# A minibinder against the AbiEii nucleotidyltransferase toxin

The target is the nucleotidyltransferase AbiEii, the toxin of a type IV toxin-antitoxin system from Pseudomonadota.

Target sequence, possibly a single domain of the protein: MGLRFYNLVAISGEMPDGGANHVNIAVASIPALLAMKGYAIENRLKRKDAYDIYYCVRNYPGGPEALAADCEPVLAHKEGKEGFRFIAGKFEAVDSFGPTSVRQFVQDTQILGDRSADQWQQDAFGQVAAWLRALGLRG

Starting design, a 64-residue minibinder: MYLVNIEFKDGKPPMLVAAEKENVELLIDFLRRVYGSKMTLTVDEELDSYVIETPNGRVDIQRV

Folding the sequences together gives this model.
């Protein structure tokens, strides 16, 4: 049987008539997703995996330190920790596969916005490094 | 599976969650019911991504 992993999250909206104003959606854990993405980036070397990792870290509410705190339960499992260690390896330096792939992905898909390609690469390294440092996986 | 990034203009903290397509569709349907014509939906078929703008915020949805 395929298990659905979900918490129900209520997203509220206020209607003028005062009716029921929320939707419950089933969600998966961002820390668990990141551990899985660690295995993905290690095994298939896709640029999109690097972008997805950076996106999660960059956009996590409360920043890299809050994400690291929420990652503690996953870090406690051998497989979860290994997933995060795979990310650490791919984001070891600014010129590593991870930050370089984020730069290339946003260039190729033309989603740079107001940032230069170099700024994307630098931020991908810096944000992921801050998260990994907070996890205790960066010296 | 999709990342759902929600920003609010009313002071609520932002949300980042992961959800399957079925739940993404529930969210979009809900927002359309709440906001009607005040909601805009932009789809990027190449990236399999969605941007929703409402008077109360913005939702960015992307496949992972």
């Amino acid at each position: 049987m395929g298990l659905r992993f979900y918490n129900l999250v209520a997203i509220s909206g206020e209607m003028p008539d005062g009716g029921a104003n929320h939707v419950n959606i089933a969600v998966a854990s961002i820390p668990a997703l990141l551990a899985m993405k660690g295995y993905a980036i290690e095994n298939r070397l896709k640029r999109k995996d690097a972008y997805d990792i950076y996106y999660c870290v960059r956009n996590y509410p409360g920043g890299p330190e809050a994400l690291a705190a929420d990652c503690e339960p996953v870090l406690a499992h051998k497989e979860g920790k290994e997933g995060f260690r795979f990310i650490a390896g791919k984001f070891e330096a600014v010129d590593s596969f991870g930050p370089t792939s984020v730069r290339q992905f946003v260039q190729d898909t033309q989603i740079l916005g107001d940032r230069s390609a170099d700024q994307w690469q630098q931020d991908a390294f810096g944000q992921v490094a801050a998260w990994l440092r907070a996890l205790g996986l960066r010296g | 599976m999709y990342l759902v990034n929600i920003e609010f203009k009313d002071g609520k903290p932002p949300m980042l969650v992961a959800a399957e397509k079925e739940n993404v569709e529930l969210l979009i349907d809900f927002l359309r019911r709440v906001y009607g014509s005040k909601m805009t939906l932009t789809v990027d078929e190449e990236l399999d991504s969605y941007v929703i703008e409402t008077p109360n915020g913005r939702v960015d949805i992307q496949r992972v």

All structures here are predicted, and all changes in binding are computed from them rather than measured.

The binder's second strand lies against a target strand, with a backbone hydrogen bond between binder A18 and target A28. Its first helix covers target strand residues including I11, V23 and I25. Its first strand and C-terminal end meet a helical patch of the target around L33, D52, Y55 and C56. Mutations are always in the binder, and each variant is built on the running best, initially the starting design.

## The second strand and its neighbours

L16R replaces a second-strand leucine that rests on target I30, C56, N59 and Y60. Modelled in complex with the target, this variant is seemingly no different as a binder, and it is not kept. The arginine still meets target I30 and hydrogen bonds to the backbone of target N59, while binder N5 loses its bond to target Y55. New contacts, including some from binder M1, may offset the losses.

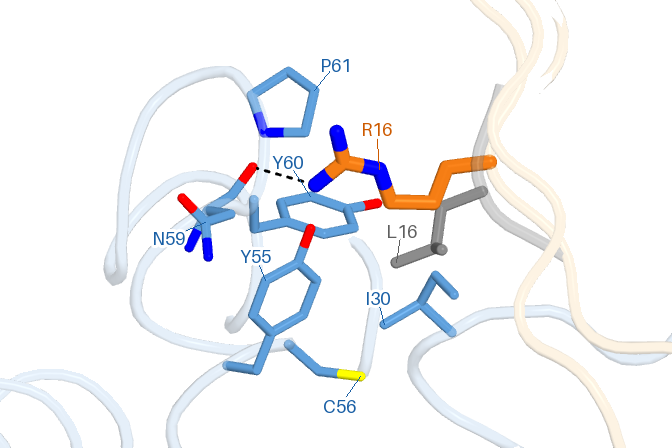
L16R near target I30, C56, N59 and Y60, with the old side chain in gray, the new one in orange and target residues in blue. Throughout, dashed lines are the polar contacts of just the one model drawn; the text follows the consensus of the predictions, so the two can differ.

The next variant pairs I6T, at a first-strand contact with target I11, and A18Y, at the backbone pairing with target A28. With both in place, the binder is predicted to fall far short of the running best. No reliable pose emerges, so there are no new contacts to read. Tyrosine may crowd the paired strands, or threonine may weaken a hydrophobic contact.

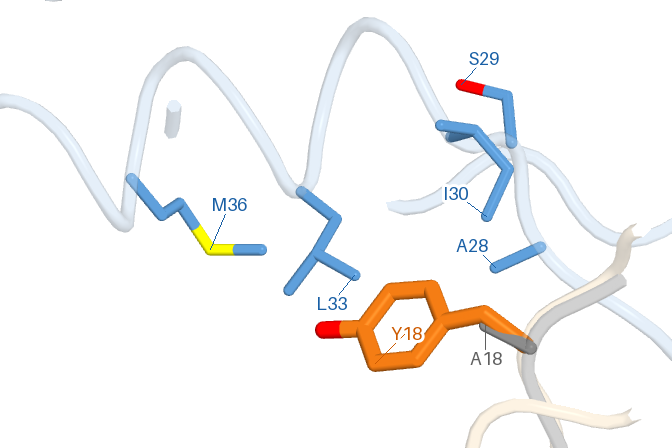
A18Y with target A28, S29, I30, L33 and M36.

A18V changes the same alanine, this time alongside L27M, where a first-helix leucine touches target I11. As for this pair, the binder ends up binding far worse in the prediction, again without a dependable placement. Both variants enlarge binder A18, which suggests there is little room at the strand pairing, though neither tests that position alone.

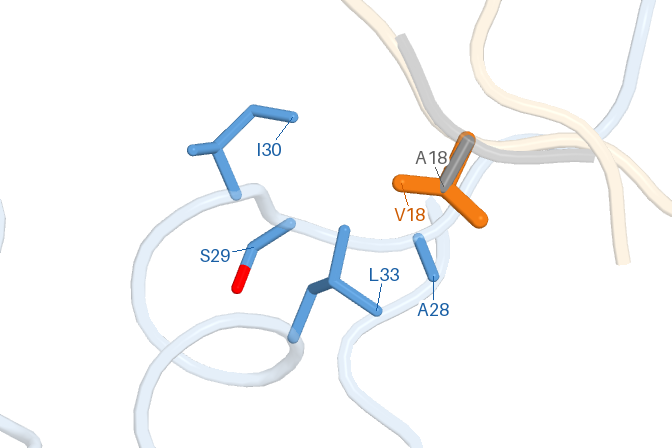
A18V with target A28, S29, I30 and L33.

## The first helix and the loops

Consider F30L, at a first-helix phenylalanine that spreads over target S12, G13, N21, H22 and V23. Relative to the running best, predicted affinity is lowered. Leucine reaches target I11 but leaves target S12 and G13, and binder I6 loses its contact with target I11. The smaller side chain probably covers this surface less well, and it has no polar group with which to compensate.

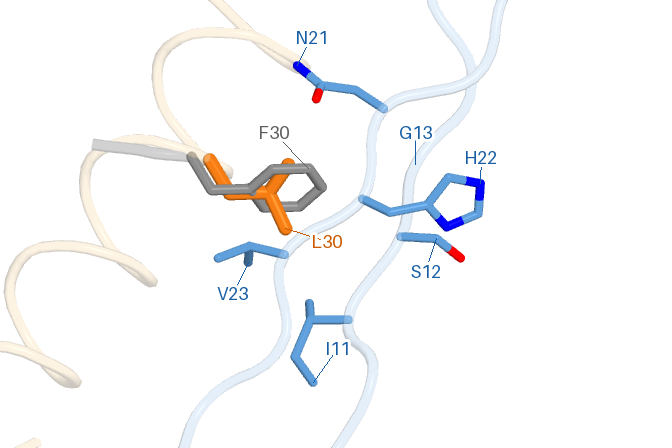
F30L with target I11, S12, G13, N21, H22 and V23.

F30Q replaces the same ring, together with M1L at the N-terminal methionine, which grazes target A28. The modelled variant seems to bind about as well as the running best and is set aside. Binder L1 only brushes target L33, while Q30 rests on target V23 and hydrogen bonds to the backbone of target N24. That bond may make up for the lost aromatic coverage.

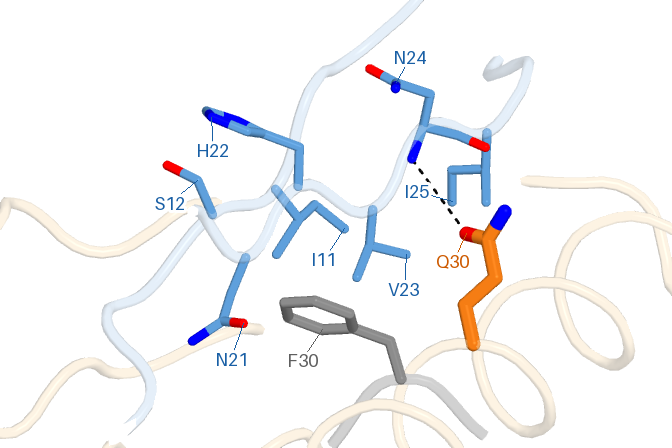
F30Q with target I11, S12 and the stretch from N21 to I25.

M1F alone changes the methionine that skims target A28. With it in place, the binder is expected to underperform the running best. The ring settles against target A28, but binder I6 comes away from target I11. Added bulk at the terminus may shift the fit elsewhere.

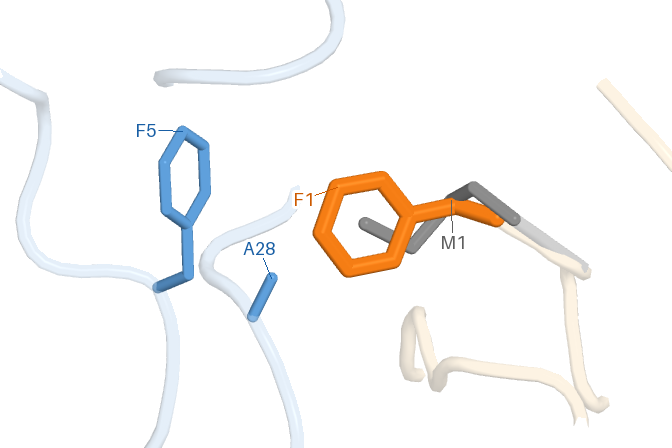
M1F with target F5 and A28.

K12E reverses the charge of a loop lysine in faint contact with target S12, and E22D shortens a first-helix glutamate with no stable target partner. The binder ends up with weaker computed binding. Neither new residue holds a target contact, and target I11 gains binder F30 as a partner while losing binder I6. These contacts do not clearly explain the decline.

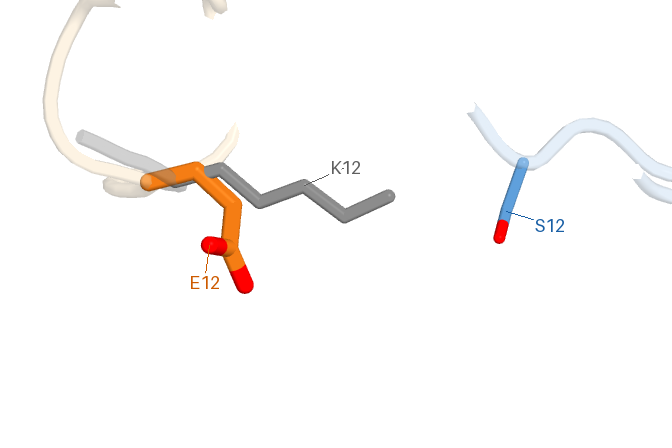
K12E beside target S12.

Consider L31Y, at a first-helix leucine with no lasting contact to the target. Predicted affinity is raised, and this variant becomes the running best. The tyrosine only grazes target I11, which hardly accounts for the gain. It might help seat the helix, but the contacts do not establish that.

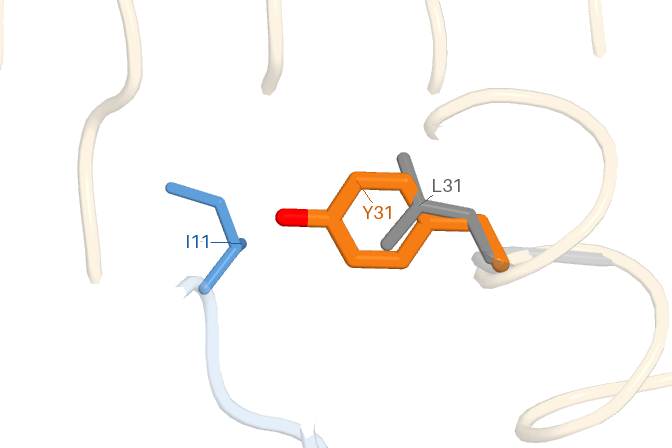
L31Y beside target I11.

## The C-terminal end and the first strand

R63W, made with Y31 carried forward, replaces a fifth-strand arginine whose backbone hydrogen bonds to target K48. In the modelled complex, the variant is seemingly neither stronger nor weaker, and it is not adopted. The bond persists, and the backbone of binder V64 gains one to target K37. Position 63 appears to act through its main chain, which would explain why such different side chains serve equally.

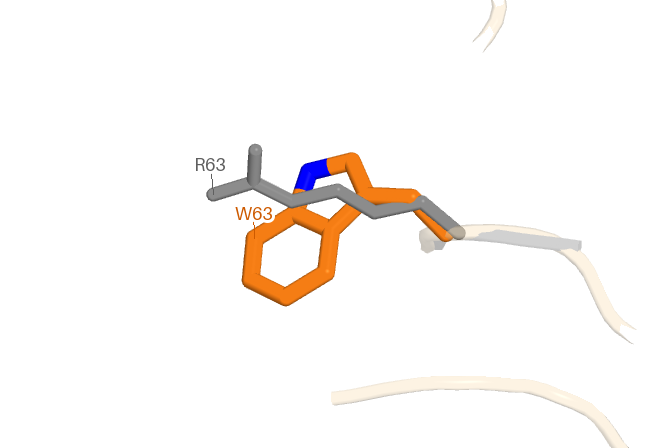
R63W, with no target residue near enough to be drawn.

Q62E puts a charge on the neighbouring glutamine, which in the running best lies against target Y55 and hydrogen bonds to it. With Q62E in place, the binder is predicted to underperform. The glutamate gives up those interactions and sits close to target D52. Since the side chain hardly changes in size, repulsion between the carboxylates is a likely cause.

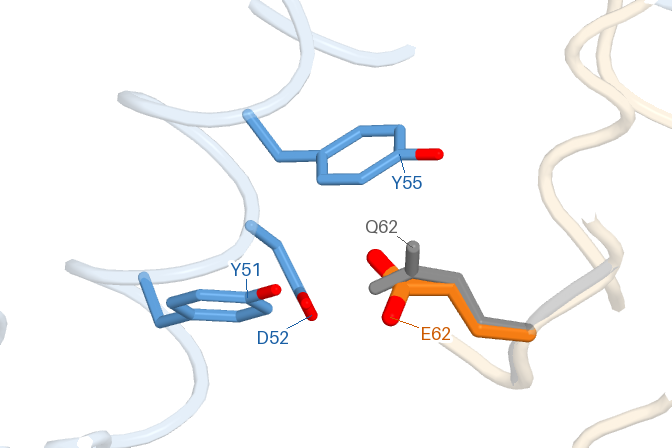
Q62E with target Y51, D52 and Y55.

L3I alters a first-strand leucine touching target L33, Y55 and C56, while V64A trims the terminal valine touching target L33 and D52. As for this combination, the binder ends up binding better in the model, and both mutations join the running best. Isoleucine keeps the leucine's partners and adds target D52, whereas alanine touches the patch only lightly. Binder F30 also picks up target I11. The branched isoleucine and smaller terminus may share the available space more comfortably.

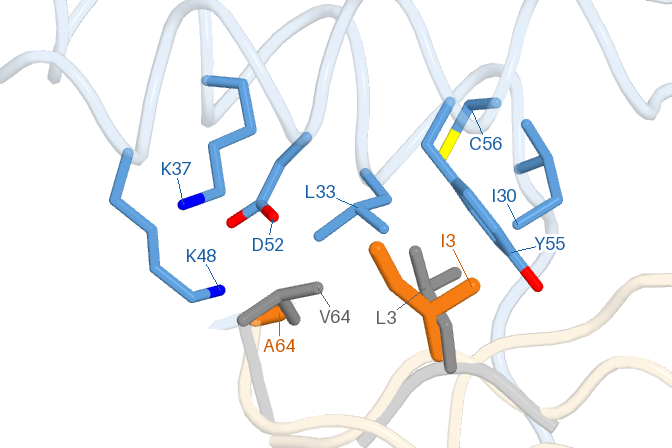
L3I and V64A with target L33, K37, K48, D52, Y55 and C56.

Consider I3L with E20A, which restores leucine at that helical patch and removes a loop glutamate that brushes target Y6. Computed affinity is lowered relative to the running best. Leucine loses the contact with target D52, and binder A20 has no stable partner. This fits a preference for isoleucine at position 3, although E20A could also be responsible.

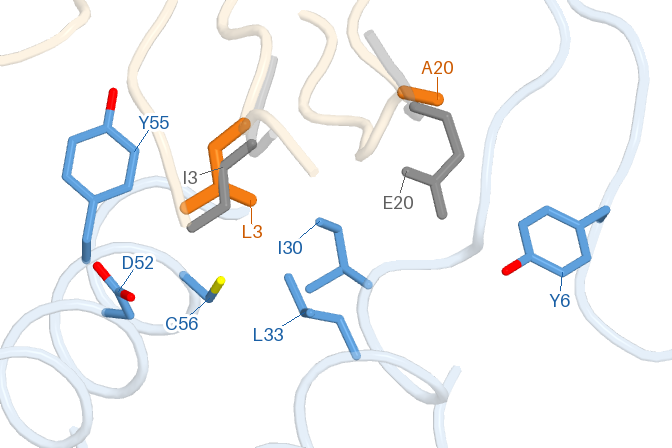
I3L and E20A with target Y6, L33, D52, Y55 and C56.

## Around target V23 and Y55

L26K replaces a first-helix leucine that sits loosely by target V23, N24 and I25. The modelled variant is seemingly no different as a binder, so leucine stays. Lysine lies along target V23 and hydrogen bonds to the backbone of target N24. The cost of drawing a charged group out of water may cancel the benefit.

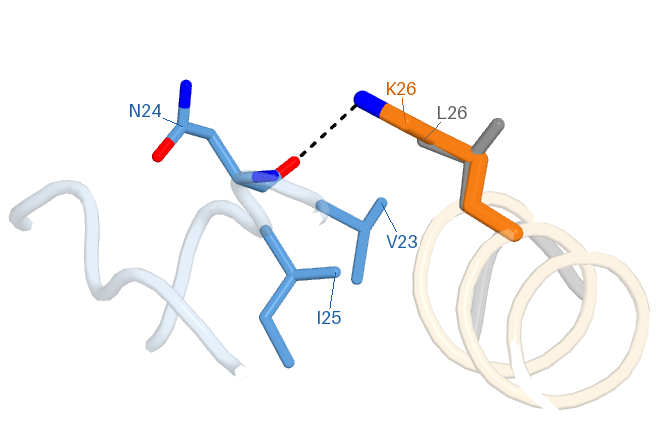
L26K with target V23, N24 and I25.

K38R changes a loop lysine with no regular target contact, and Q62I changes the glutamine lying on target Y55. With these in place, the binder is predicted to outperform the running best, and both are carried forward. Binder R38 just reaches target P16, I62 stays on target Y55, and binder N5 regains close contact with that ring. A hydrophobic side chain plausibly suits the tyrosine better than an amide, but the arginine's share cannot be separated.

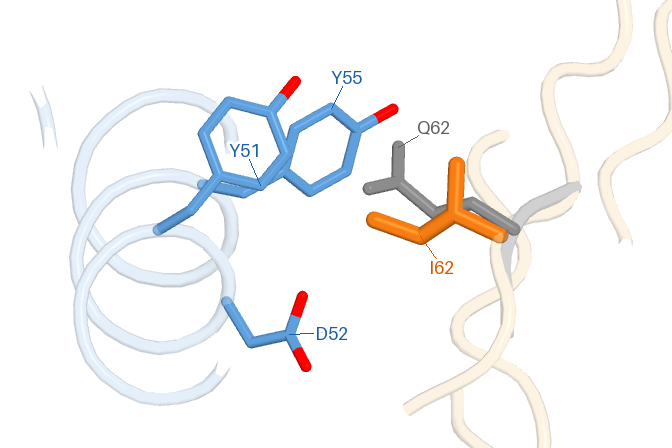
Q62I with target Y51, D52 and Y55.

N5Q lengthens the first-strand asparagine that touches and hydrogen bonds to target Y55, while F30N removes the ring now covering target I11, S12, N21, H22 and V23. The binder ends up with poorer predicted binding. Binder Q5 keeps the hydrogen bond but leans on target N59 instead, and binder N30 touches target V23 and bonds to target N21. Further polar contacts appear, including a salt bridge from binder E20 to target R4, yet they apparently do not repay the lost packing.

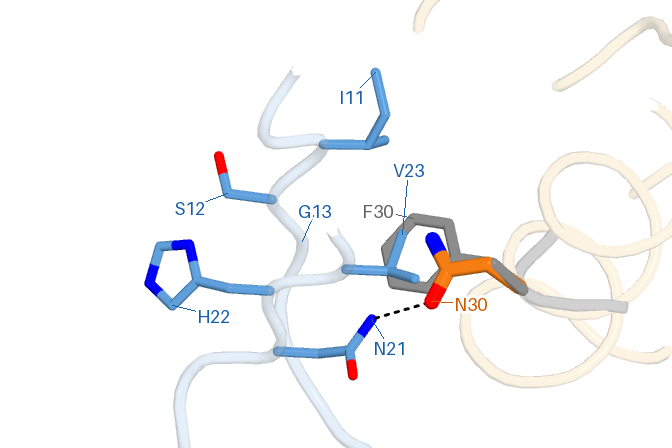
F30N with target I11, S12, G13, N21, H22 and V23.

## Around target L33 and K37

Consider L27F with A64D, at the helix leucine on target I11 and the terminal alanine that now rests on target L33. Predicted affinity is sharply lowered. The aspartate leaves target L33 and forms a salt bridge with target K37, but also lies near the negative target D52. The phenylalanine touches target I11 and I25, while binder I6 loses target I11. Charge repulsion, crowding under the helix, or both could be responsible.

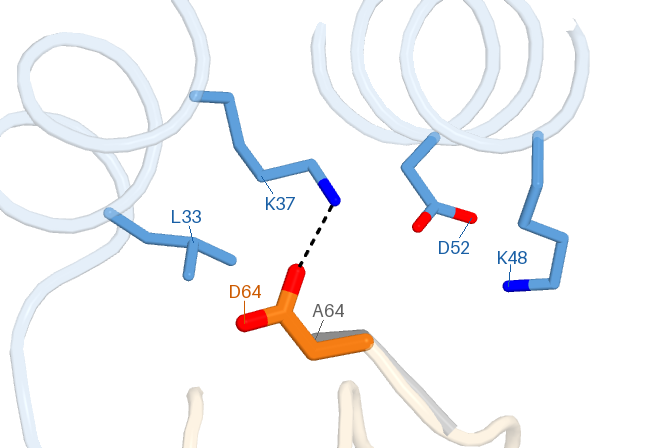
A64D with target L33, K37, K48 and D52.

I62A cuts back the isoleucine on target Y55, and A64P replaces the alanine on target L33. Modelled with the target, this variant is seemingly a far weaker binder. Binder A62 no longer holds a target contact, and the proline meets target K37 instead of L33. Lost hydrophobic packing is a likely cause, and proline may also constrain the terminal backbone unfavorably.

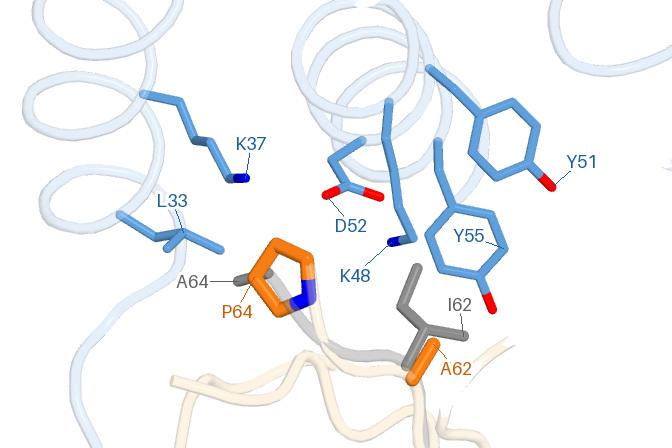
I62A and A64P with target L33, K37, K48, Y51, D52 and Y55.

## The whole interface

The best design overall carries L3I, L31Y, K38R, Q62I and V64A. It is predicted to bind far better than the starting design, and its interface is modelled with confidence.

Final sequence: MYIVNIEFKDGKPPMLVAAEKENVELLIDFYRRVYGSRMTLTVDEELDSYVIETPNGRVDIIRA

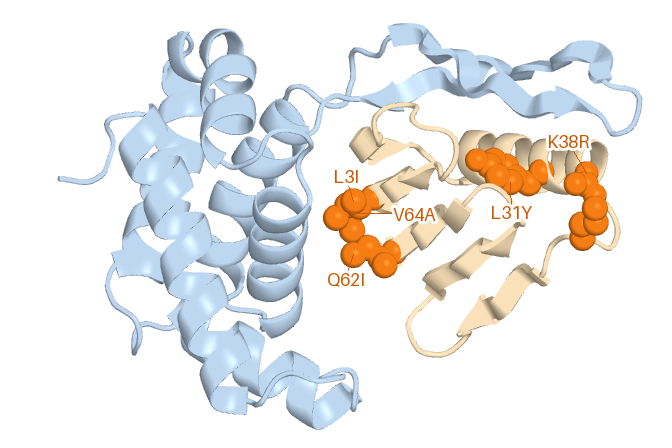
The final complex, with the target in pale blue, the binder in pale orange and side chains that differ from the start as orange spheres.

On the target's helical patch, the predictions favor uncharged, hydrophobic binder residues: isoleucine at 3 and 62 around target Y55, and a small alanine at 64 beside target L33, with binder N5 retained as a hydrogen-bond partner. Along the target's strands, they favor keeping binder A18 small at the backbone pairing, and binder I6 and L27 against target I11. Most of this evidence comes from paired mutations, so the individual preferences are inferences.

Single mutations favor the broad ring of phenylalanine over leucine at binder position 30, though glutamine is tolerated there alongside M1L. They also favor tyrosine at 31, despite its minimal contact. Binder positions 16, 26 and 63 accept the substitutions tried without predicted gain.

The predictions argue against acidic side chains at binder positions 62 and 64, near target D52, and against stripping the hydrophobic contacts from that end. Extra bulk at position 1, and probably at 18 and 27, is also disfavored. An added hydrogen bond or salt bridge does not reliably improve modelled binding to this target, especially when close packing is given up for it.